# A Nanobody Against a Trm112 Family Protein: Variants at a Leucine-Rich, Partly Acidic Surface

The target was a Trm112 family protein from a Planctomycetota bacterium, shown here as a sequence that may be one domain of it. Proteins of this family are best known as small partners that activate methyltransferases.

Target sequence: MVEPGDRNPPGGVPELVCPKTHLPLEPVSGELLERLRGLQERGELTTIEGRALDSPLSGAWVRIDGALLYPVIDGIARMVIEDAIALEGEGPAAGE

The binder was a nanobody, a single antibody domain that recognises its target mainly through three loops, CDR1 to CDR3. Residues are numbered sequentially along each chain, not by an antibody scheme.

Starting design: QVQLQESGGGLVQAGSSLRLACAATGSNFSLYNIGWYRQAPGKQRGMVAIISSSGRTSYADSVKGRFTISRDNAKNTVYLQMNSLKPEDTATYYCHARNVYAIGSSGDSPSYWGQGTQVTVSS

Backbone model:
């Protein structure tokens, strides 16, 4: 039994949840992963605590509200809040 | 980017049903994760239900079994069917959309809110 971050389960994606909020997570698509890797290469992808990841992303899990990502490094999902990456860009709606 | 318009709110008696709709204009609606949030006077805005671009759903505990979120990508609309309404459901209900595929250069993805629709449930 292997798999970090889980993969291809029959009938759907494994059910990971945010350790803080218990909201469901979904795996990041290849297109989004490539964009995240580009940000990482430019030093623009940091964890909630402001730390850069120490190895290239091999995947990520996004929370269903789209606000947090949990990275997968070397095939292993880092499911701790300190390693999460915030995607919160307040669009114009909240402050409009 | 998208613009969101909620509708379907109103004043109803406890036990009644309402169906809220969040209509979106703009591109790429099918890529957005869409949620309903609510805020009563004096309270913080809280999540009610979310539906992802892939159709996966999540609900606040206080509404599970009574509310159902669904989406119709052909009509660019997300619905919240609210059954067995209680006075505690009284709030302004807001639609929220976020496209995680539109990550900007600072690592943020933009999100958008509607202007809200009032739901009032009398006892």

In the starting design, CDR2 and CDR3 did most of the work. In CDR2, the binder's I50 lay against the target's I64 and D65, S52 and S54 hydrogen-bonded to E26, and R56 and S58 covered P24 and I64. From CDR1, N33 hydrogen-bonded to the backbone of I64. In CDR3, R98 reached the backbone of G66 and L87, V100, Y101 and I103 met the leucines L32 and L36, and S109 bonded to the backbone of L87.

Structures and binding effects alike were computed by a predictive model; they are presumably reasonable guesses, and nothing here was measured. Each variant is compared with the template, meaning the best design up to that point, which at first was the starting design.

1. The variant carried I50T, in CDR2. With this mutation, the complex was predicted to be far more loosely bound than the template. The binder's I50 had packed against the target's I64 and D65, whereas T50 could not be placed with confidence, so its own contacts are unknown. Threonine is smaller and more polar than isoleucine, which probably suits the greasy side chain of I64 less well. The template was unchanged.

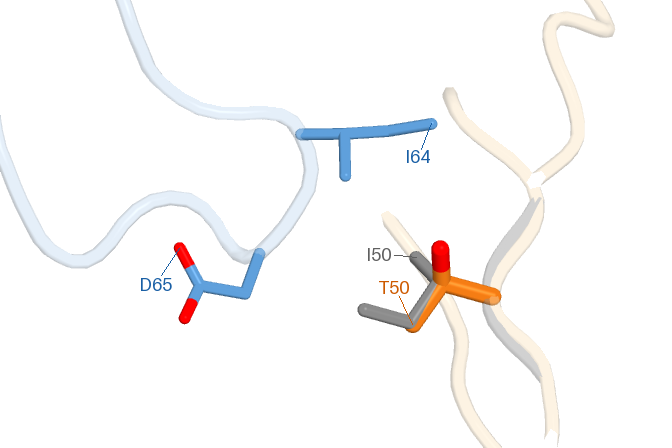
I50T laid onto the earlier design's pose, with the old side chain in gray, the new one in orange and the target's I64 and D65 in blue. These views use one predicted model apiece and draw its polar contacts as dashes; a bond that most other predictions lack is treated as absent in the text.

2. The variant carried G107Y, in CDR3. The predicted change in binding was essentially none. The binder's G107 had only grazed the target's L39, A86 and L87, and the much larger Y107 formed no lasting contact of its own. Nearby, the backbone hydrogen bond between the binder's S109 and the target's L87 disappeared, and the contacts do not show what offset that loss. The mutation was not carried forward.

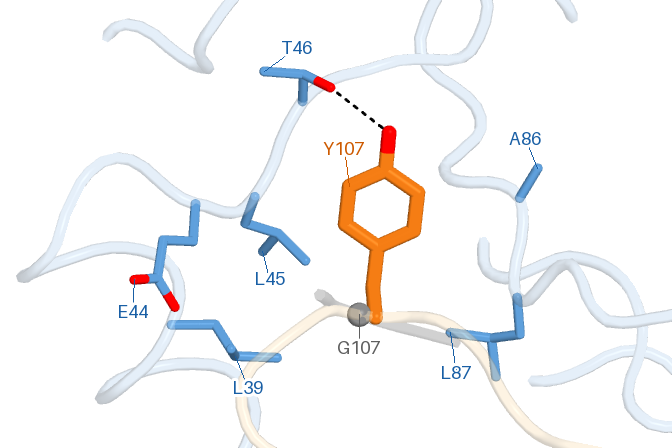
G107Y beside the target's L39, E44, L45, T46, A86 and L87.

3. The variant carried I50K, in CDR2. With it in place, the target was predicted to be engaged far worse than by the template. Isoleucine's packing on the target's I64 and D65 was again replaced by a side chain with no reliable placement. Lysine's charge might have been expected to suit D65, but it is probably a poor exchange for an oily side chain beside I64. The template stayed as it was.

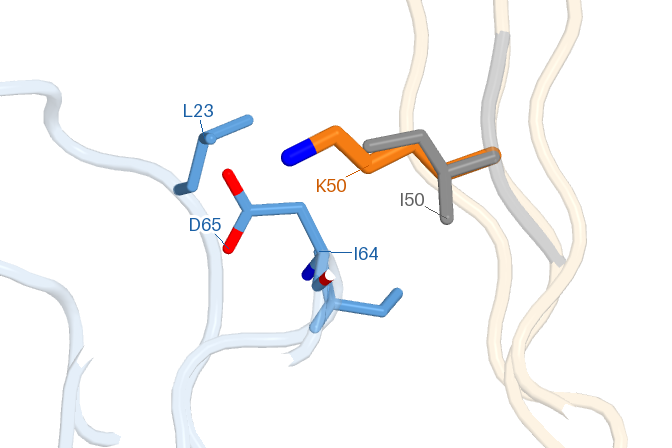
I50K laid onto the earlier design's pose, near the target's L23, I64 and D65.

4. The variant carried Y112R, at the end of CDR3. Binding after this mutation was predicted to be stronger. Y112 had made no steady contact with the target, and R112 itself came only marginally close to the target's E90. The clearer gains were in its neighbours: the binder's Y37 and H96 now packed on P92, and H96 hydrogen-bonded to the backbone of E90. In exchange, I103 lost its packing on L32, and S109 its backbone bond with L87. A positive charge near acidic E90 may have helped. Y112R was carried forward into the template.

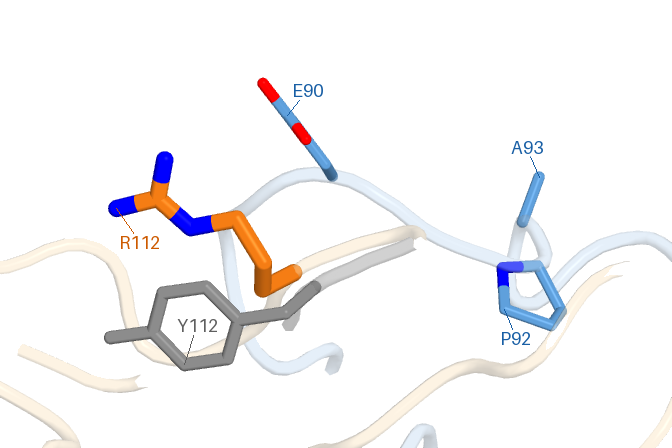
Y112R near the target's E90, P92 and A93.

5. The variant carried three mutations: R56L in CDR2, with V100A and G104Y in CDR3. Carrying them, the binder was probably a much weaker one than the template, by the model's estimate. The binder's R56 had formed a salt bridge with the target's E15 and a hydrogen bond to the backbone of L25; L56 kept only packing on P24, E26 and I64. A100 merely grazed L32, where V100 had packed on L32, G66 and L87. Y104 did gain packing on L36, L39 and L87, but the whole pose shifted. Losing the arginine's charge and the valine's bulk may both have cost binding, though this variant cannot separate them. None of the three was kept.

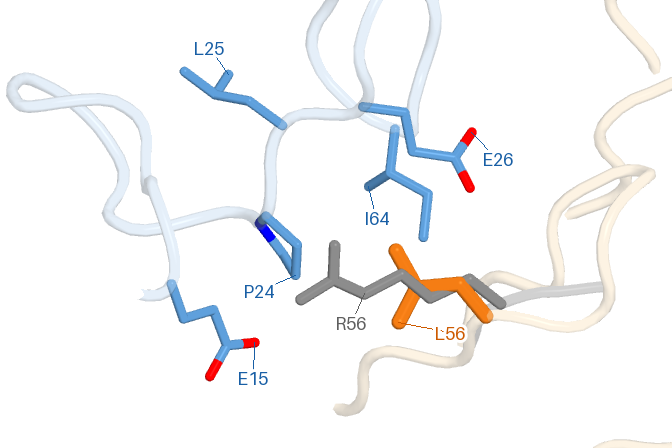
R56L, one of the three mutations, near the target's E15, P24, L25, E26 and I64.

6. The variant carried R98T, in CDR3. Were the binder to take on this mutation, the predicted result would be a loss of binding. The binder's R98 had hydrogen-bonded to the backbone of the target's D65 and G66 and packed on G66, A67 and L87. T98 kept the bond to D65 and the packing on G66 but lost the rest, probably because it is too short to span the same stretch. The binder's H96 also let go of the backbone of E90. The template kept its arginine.

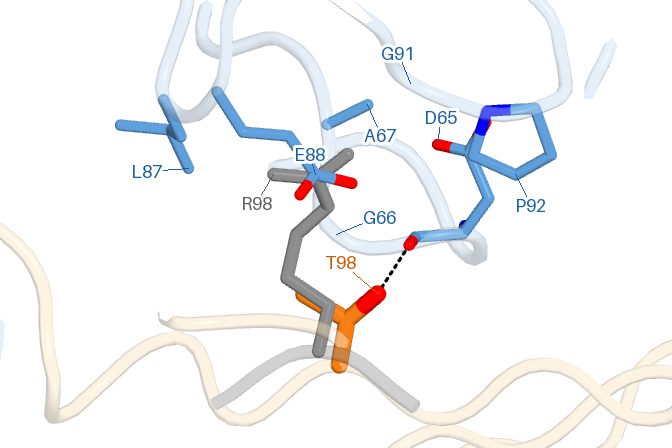
R98T near the target's D65, G66, A67, L87, E88, G91 and P92.

7. The variant carried Y101N, in CDR3. With this mutation, the complex was predicted to be more loosely bound. The binder's Y101 had hydrogen-bonded to the target's S29 and packed on E31 and L32. N101 offered only a hydrogen bond from its backbone to R35. Its neighbour V100 moved off L32 and G66 and onto V62. Asparagine lacks the broad aromatic ring that could cover L32, a likely reason for the loss. A new salt bridge between the binder's R38 and the target's E96 evidently did not compensate. The template was unchanged.

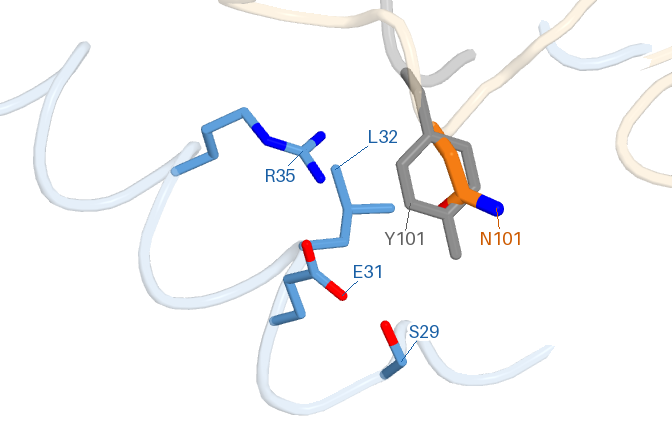
Y101N near the target's S29, E31, L32 and R35.

8. The variant carried R98H, in CDR3. The predicted change in binding was a decrease. H98 still packed on the target's D65 and G66, but both of the arginine's hydrogen bonds to their backbone were gone, as was its packing on A67 and L87. In CDR2, S54 lost its hydrogen bond to E26, and R56 and S58 came away from I64. Histidine is shorter than arginine and often uncharged, so it probably could not replace the arginine's reach. The mutation was not carried forward.

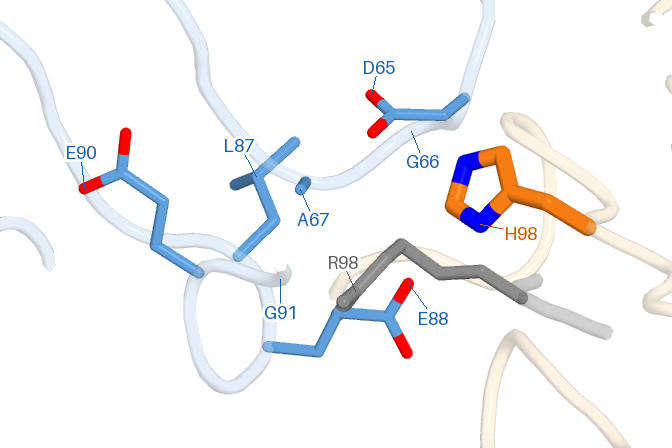
R98H near the target's D65, G66, A67, L87, E88, E90 and G91.

9. The variant carried R98E, in CDR3. With it in place, the target was predicted to be engaged far worse than by the template. Of the arginine's contacts, only packing on the target's G66 survived. The binder's H96 and S111 also lost their hydrogen bonds to the backbone of E90. Here the target presents D65, E88 and E90, all acidic, so a negative side chain was probably repelled where a positive one had been welcome. The template was unchanged.

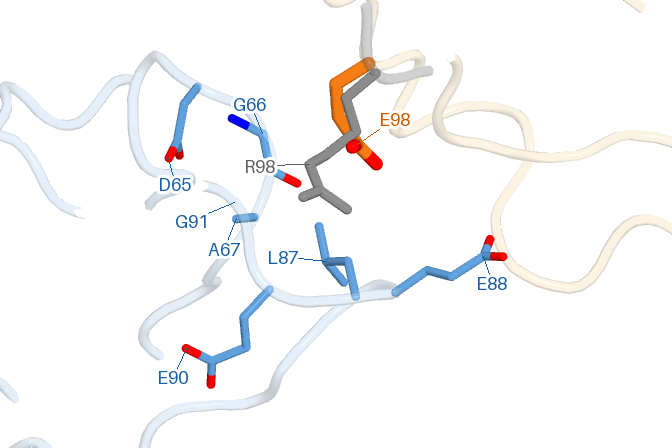
R98E near the target's D65, G66, A67, L87, E88, E90 and G91.

10. The variant carried three mutations: I50Y in CDR2, with G104V and S111N in CDR3. Binding after these mutations was predicted to be far weaker. In the template, the binder's I50 packed on the target's L23, I64 and D65, G104 only grazed L39, and S111 hydrogen-bonded to the backbone of E90. None of the three new side chains could be placed with confidence. Tyrosine may be too bulky for the space isoleucine filled, but the three effects cannot be told apart. All were set aside.

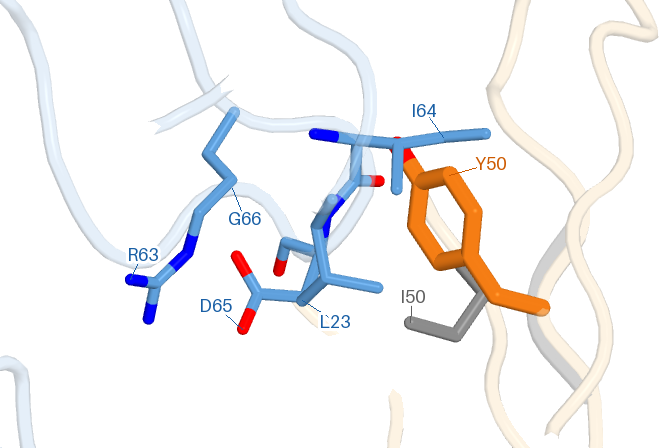
I50Y, one of the three mutations, laid onto the earlier design's pose near the target's L23, R63, I64, D65 and G66.

11. The variant carried three mutations: S58T in CDR2, with S106G and D108V in CDR3. Carrying them, the binder was probably a stronger one than the template, by the model's estimate. T58 kept the serine's packing on the target's P24 and I64. G106 gained a hydrogen bond from its backbone to E44, and V108 packed on E88, where neither original residue had made steady contact. The pose shifted, and S109 regained its hydrogen bonds with the backbone of L87, while H96 lost its bond to E90. Removing the negative charge of D108 from beside E88 may have helped, but the three mutations were not tested apart. All were carried forward into the template.

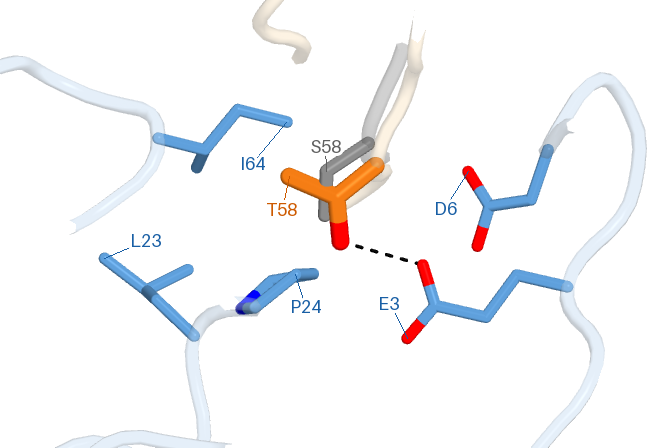
S58T, one of the three mutations, near the target's E3, D6, L23, P24 and I64.

12. The variant carried G55N, in CDR2. Were the binder to take on this mutation, the prediction would be no real change in binding. The binder's G55 had only brushed the target's R7, and N55 made no steady contact at all. With so little at stake before or after, a neutral result is unsurprising. The template kept its glycine.

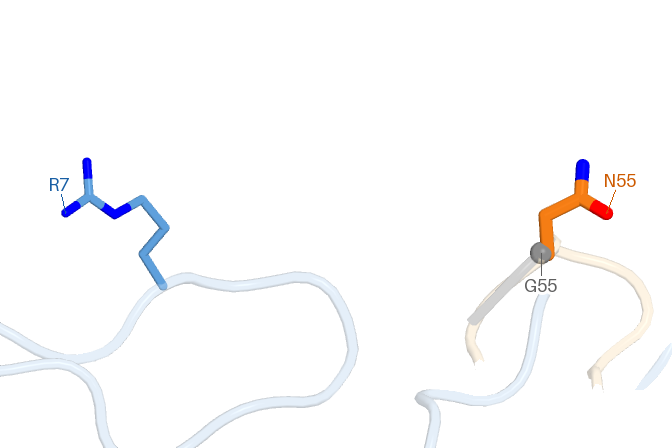
G55N near the target's R7.

13. The variant carried S52I, in CDR2. With this mutation, the complex was predicted to be far more loosely bound. The binder's S52 had hydrogen-bonded to the target's E26 while packing on I64. I52 packed on both residues but could not form that bond, and the neighbouring S54 lost its own bond to E26. A new salt bridge from the binder's R56 to E26 did not rescue the variant. An oily side chain probably leaves acidic E26 poorly satisfied. The template was unchanged.

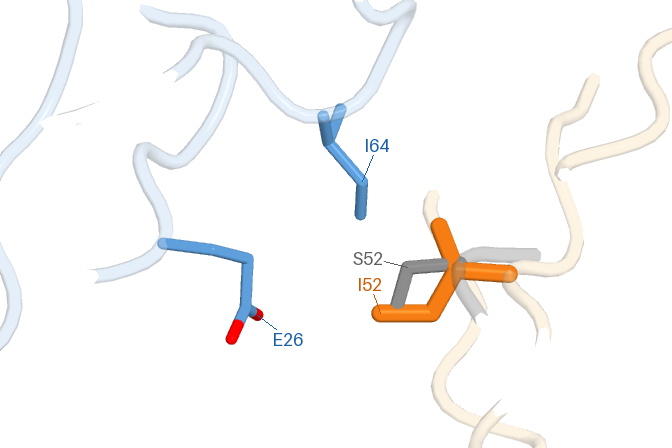
S52I near the target's E26 and I64.

14. The variant carried S109A, in CDR3. The predicted change in binding was an increase. The serine's side chain had hydrogen-bonded to the backbone of the target's L87; alanine gave that up but kept the backbone-to-backbone bond with the same residue. As the pose shifted, the binder's R98 gained a hydrogen bond to the backbone of D65 and packing on E88, and S105 hydrogen-bonded to E44. These gains may have outweighed the lost bond. S109A was carried forward into the template.

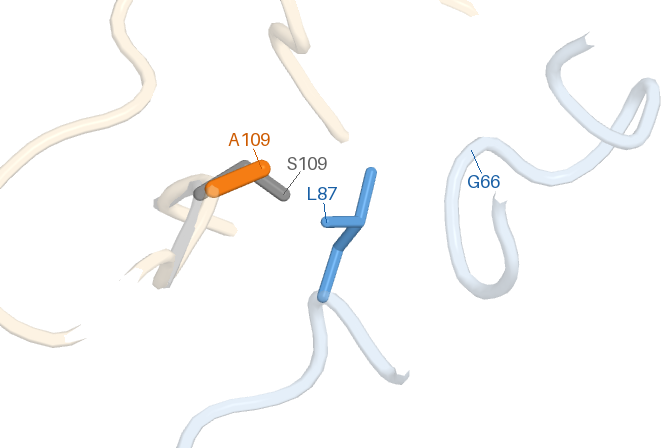
S109A near the target's G66 and L87.

15. The variant carried T57F, in CDR2. With it in place, the target was predicted to be engaged about as well as by the template. The binder's T57 had barely met the target's I64. F57 packed on G5, D6, R7 and N8, with a hydrogen bond from its backbone to N8. Meanwhile, the binder's R56 lost its packing on P24 and I64. The new contacts and the lost ones may simply have cancelled out. The mutation was not carried forward.

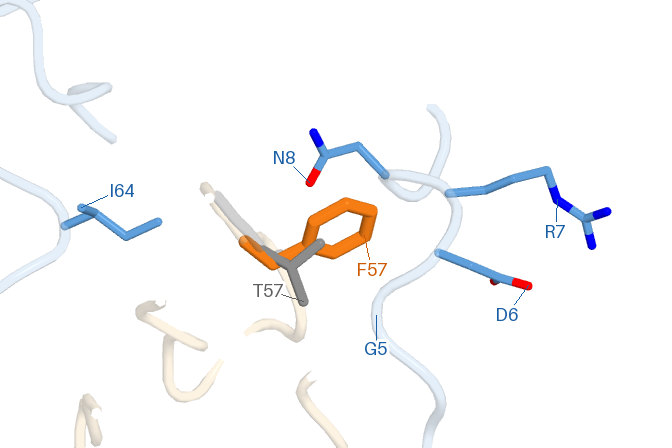
T57F, with the old binder laid onto the new pose, near the target's G5, D6, R7, N8 and I64.

16. The variant carried V100A, in CDR3. Binding after this mutation was predicted to be far weaker. The binder's V100 had packed on the target's L32 and G66; A100 made no steady contact. The pose shifted: I103 gained packing on L32 and L36, but S54 lost its bond to E26, R56 its packing on I64, and R98 its bond to D65. Alanine is probably too small to fill the valine's place. The template kept its valine.

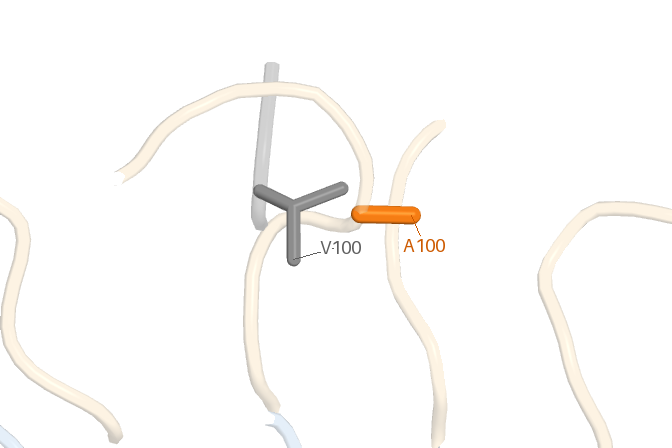
V100A, with the old binder laid onto the new pose; no target residue lies close enough to be drawn.

17. The variant carried R98V, in CDR3. Carrying it, the binder was probably a weaker one than the template, by the model's estimate. V98 packed on the target's G66 but lost the arginine's hydrogen bonds to the backbone of D65 and G66, along with its packing on A67 and E88. The binder's I103 gained packing on L32 and L36, while V100 left L32 and R56 left E15 and I64. An uncharged, short side chain probably cannot do the arginine's work here. The template was unchanged.

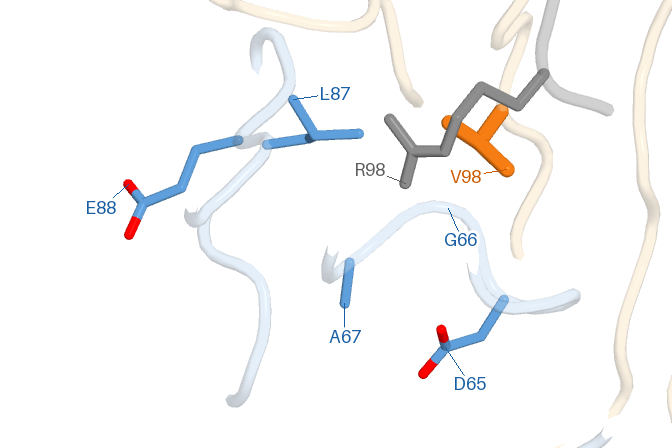
R98V near the target's D65, G66, A67, L87 and E88.

The best design overall was therefore the template that emerged from S109A. It carried S58T, S106G, D108V, S109A and Y112R, and was predicted to bind far better than the starting design.

Final design: QVQLQESGGGLVQAGSSLRLACAATGSNFSLYNIGWYRQAPGKQRGMVAIISSSGRTTYADSVKGRFTISRDNAKNTVYLQMNSLKPEDTATYYCHARNVYAIGSGGVAPSRWGQGTQVTVSS

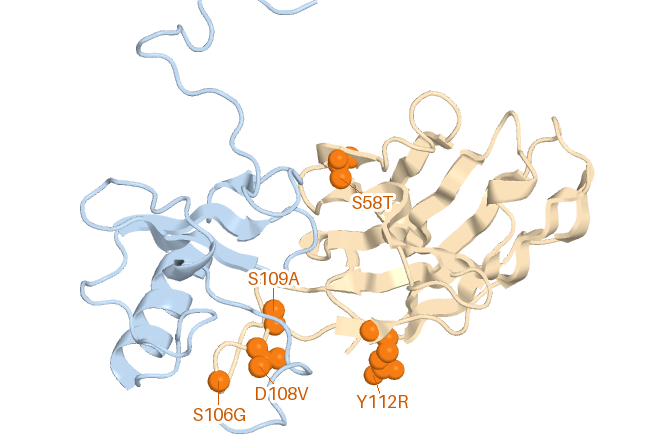
The whole final complex, with the target in pale blue, the binder in pale orange and the side chains that differ from the start as orange spheres.

What this target wants from a binder, as far as the predictions show, is an oily core framed by polar and positively charged contacts. At position 50, they favored isoleucine against the target's I64; threonine and lysine each cost much binding, and tyrosine fell in a combination that did too. At position 100, valine's bulk beside L32 and G66 was favored over alanine, and at 101 tyrosine was favored over asparagine beside L32.

Position 98 called for arginine, long and positive, reaching the backbone of D65 and G66. Threonine, histidine and valine all weakened predicted binding, and glutamate did so most severely, which argues against negative charge near D65, E88 and E90. At position 52, a small hydrogen-bonding serine suited E26, where isoleucine did not. Arginine at 56 made a salt bridge with E15, but its replacement was tried only alongside other mutations, so its worth is less certain.

Around the edge of CDR3, the predictions favored arginine at 112 and alanine at 109. Threonine at 58, glycine at 106 and valine at 108 were favored only as a group. Positions 55, 57 and 107 tolerated the single changes tried, with no predicted gain. The predictions thus favor keeping the core side chains intact and looking for improvement at the rim, particularly where a change removes negative charge or adds positive charge near the target's acidic residues.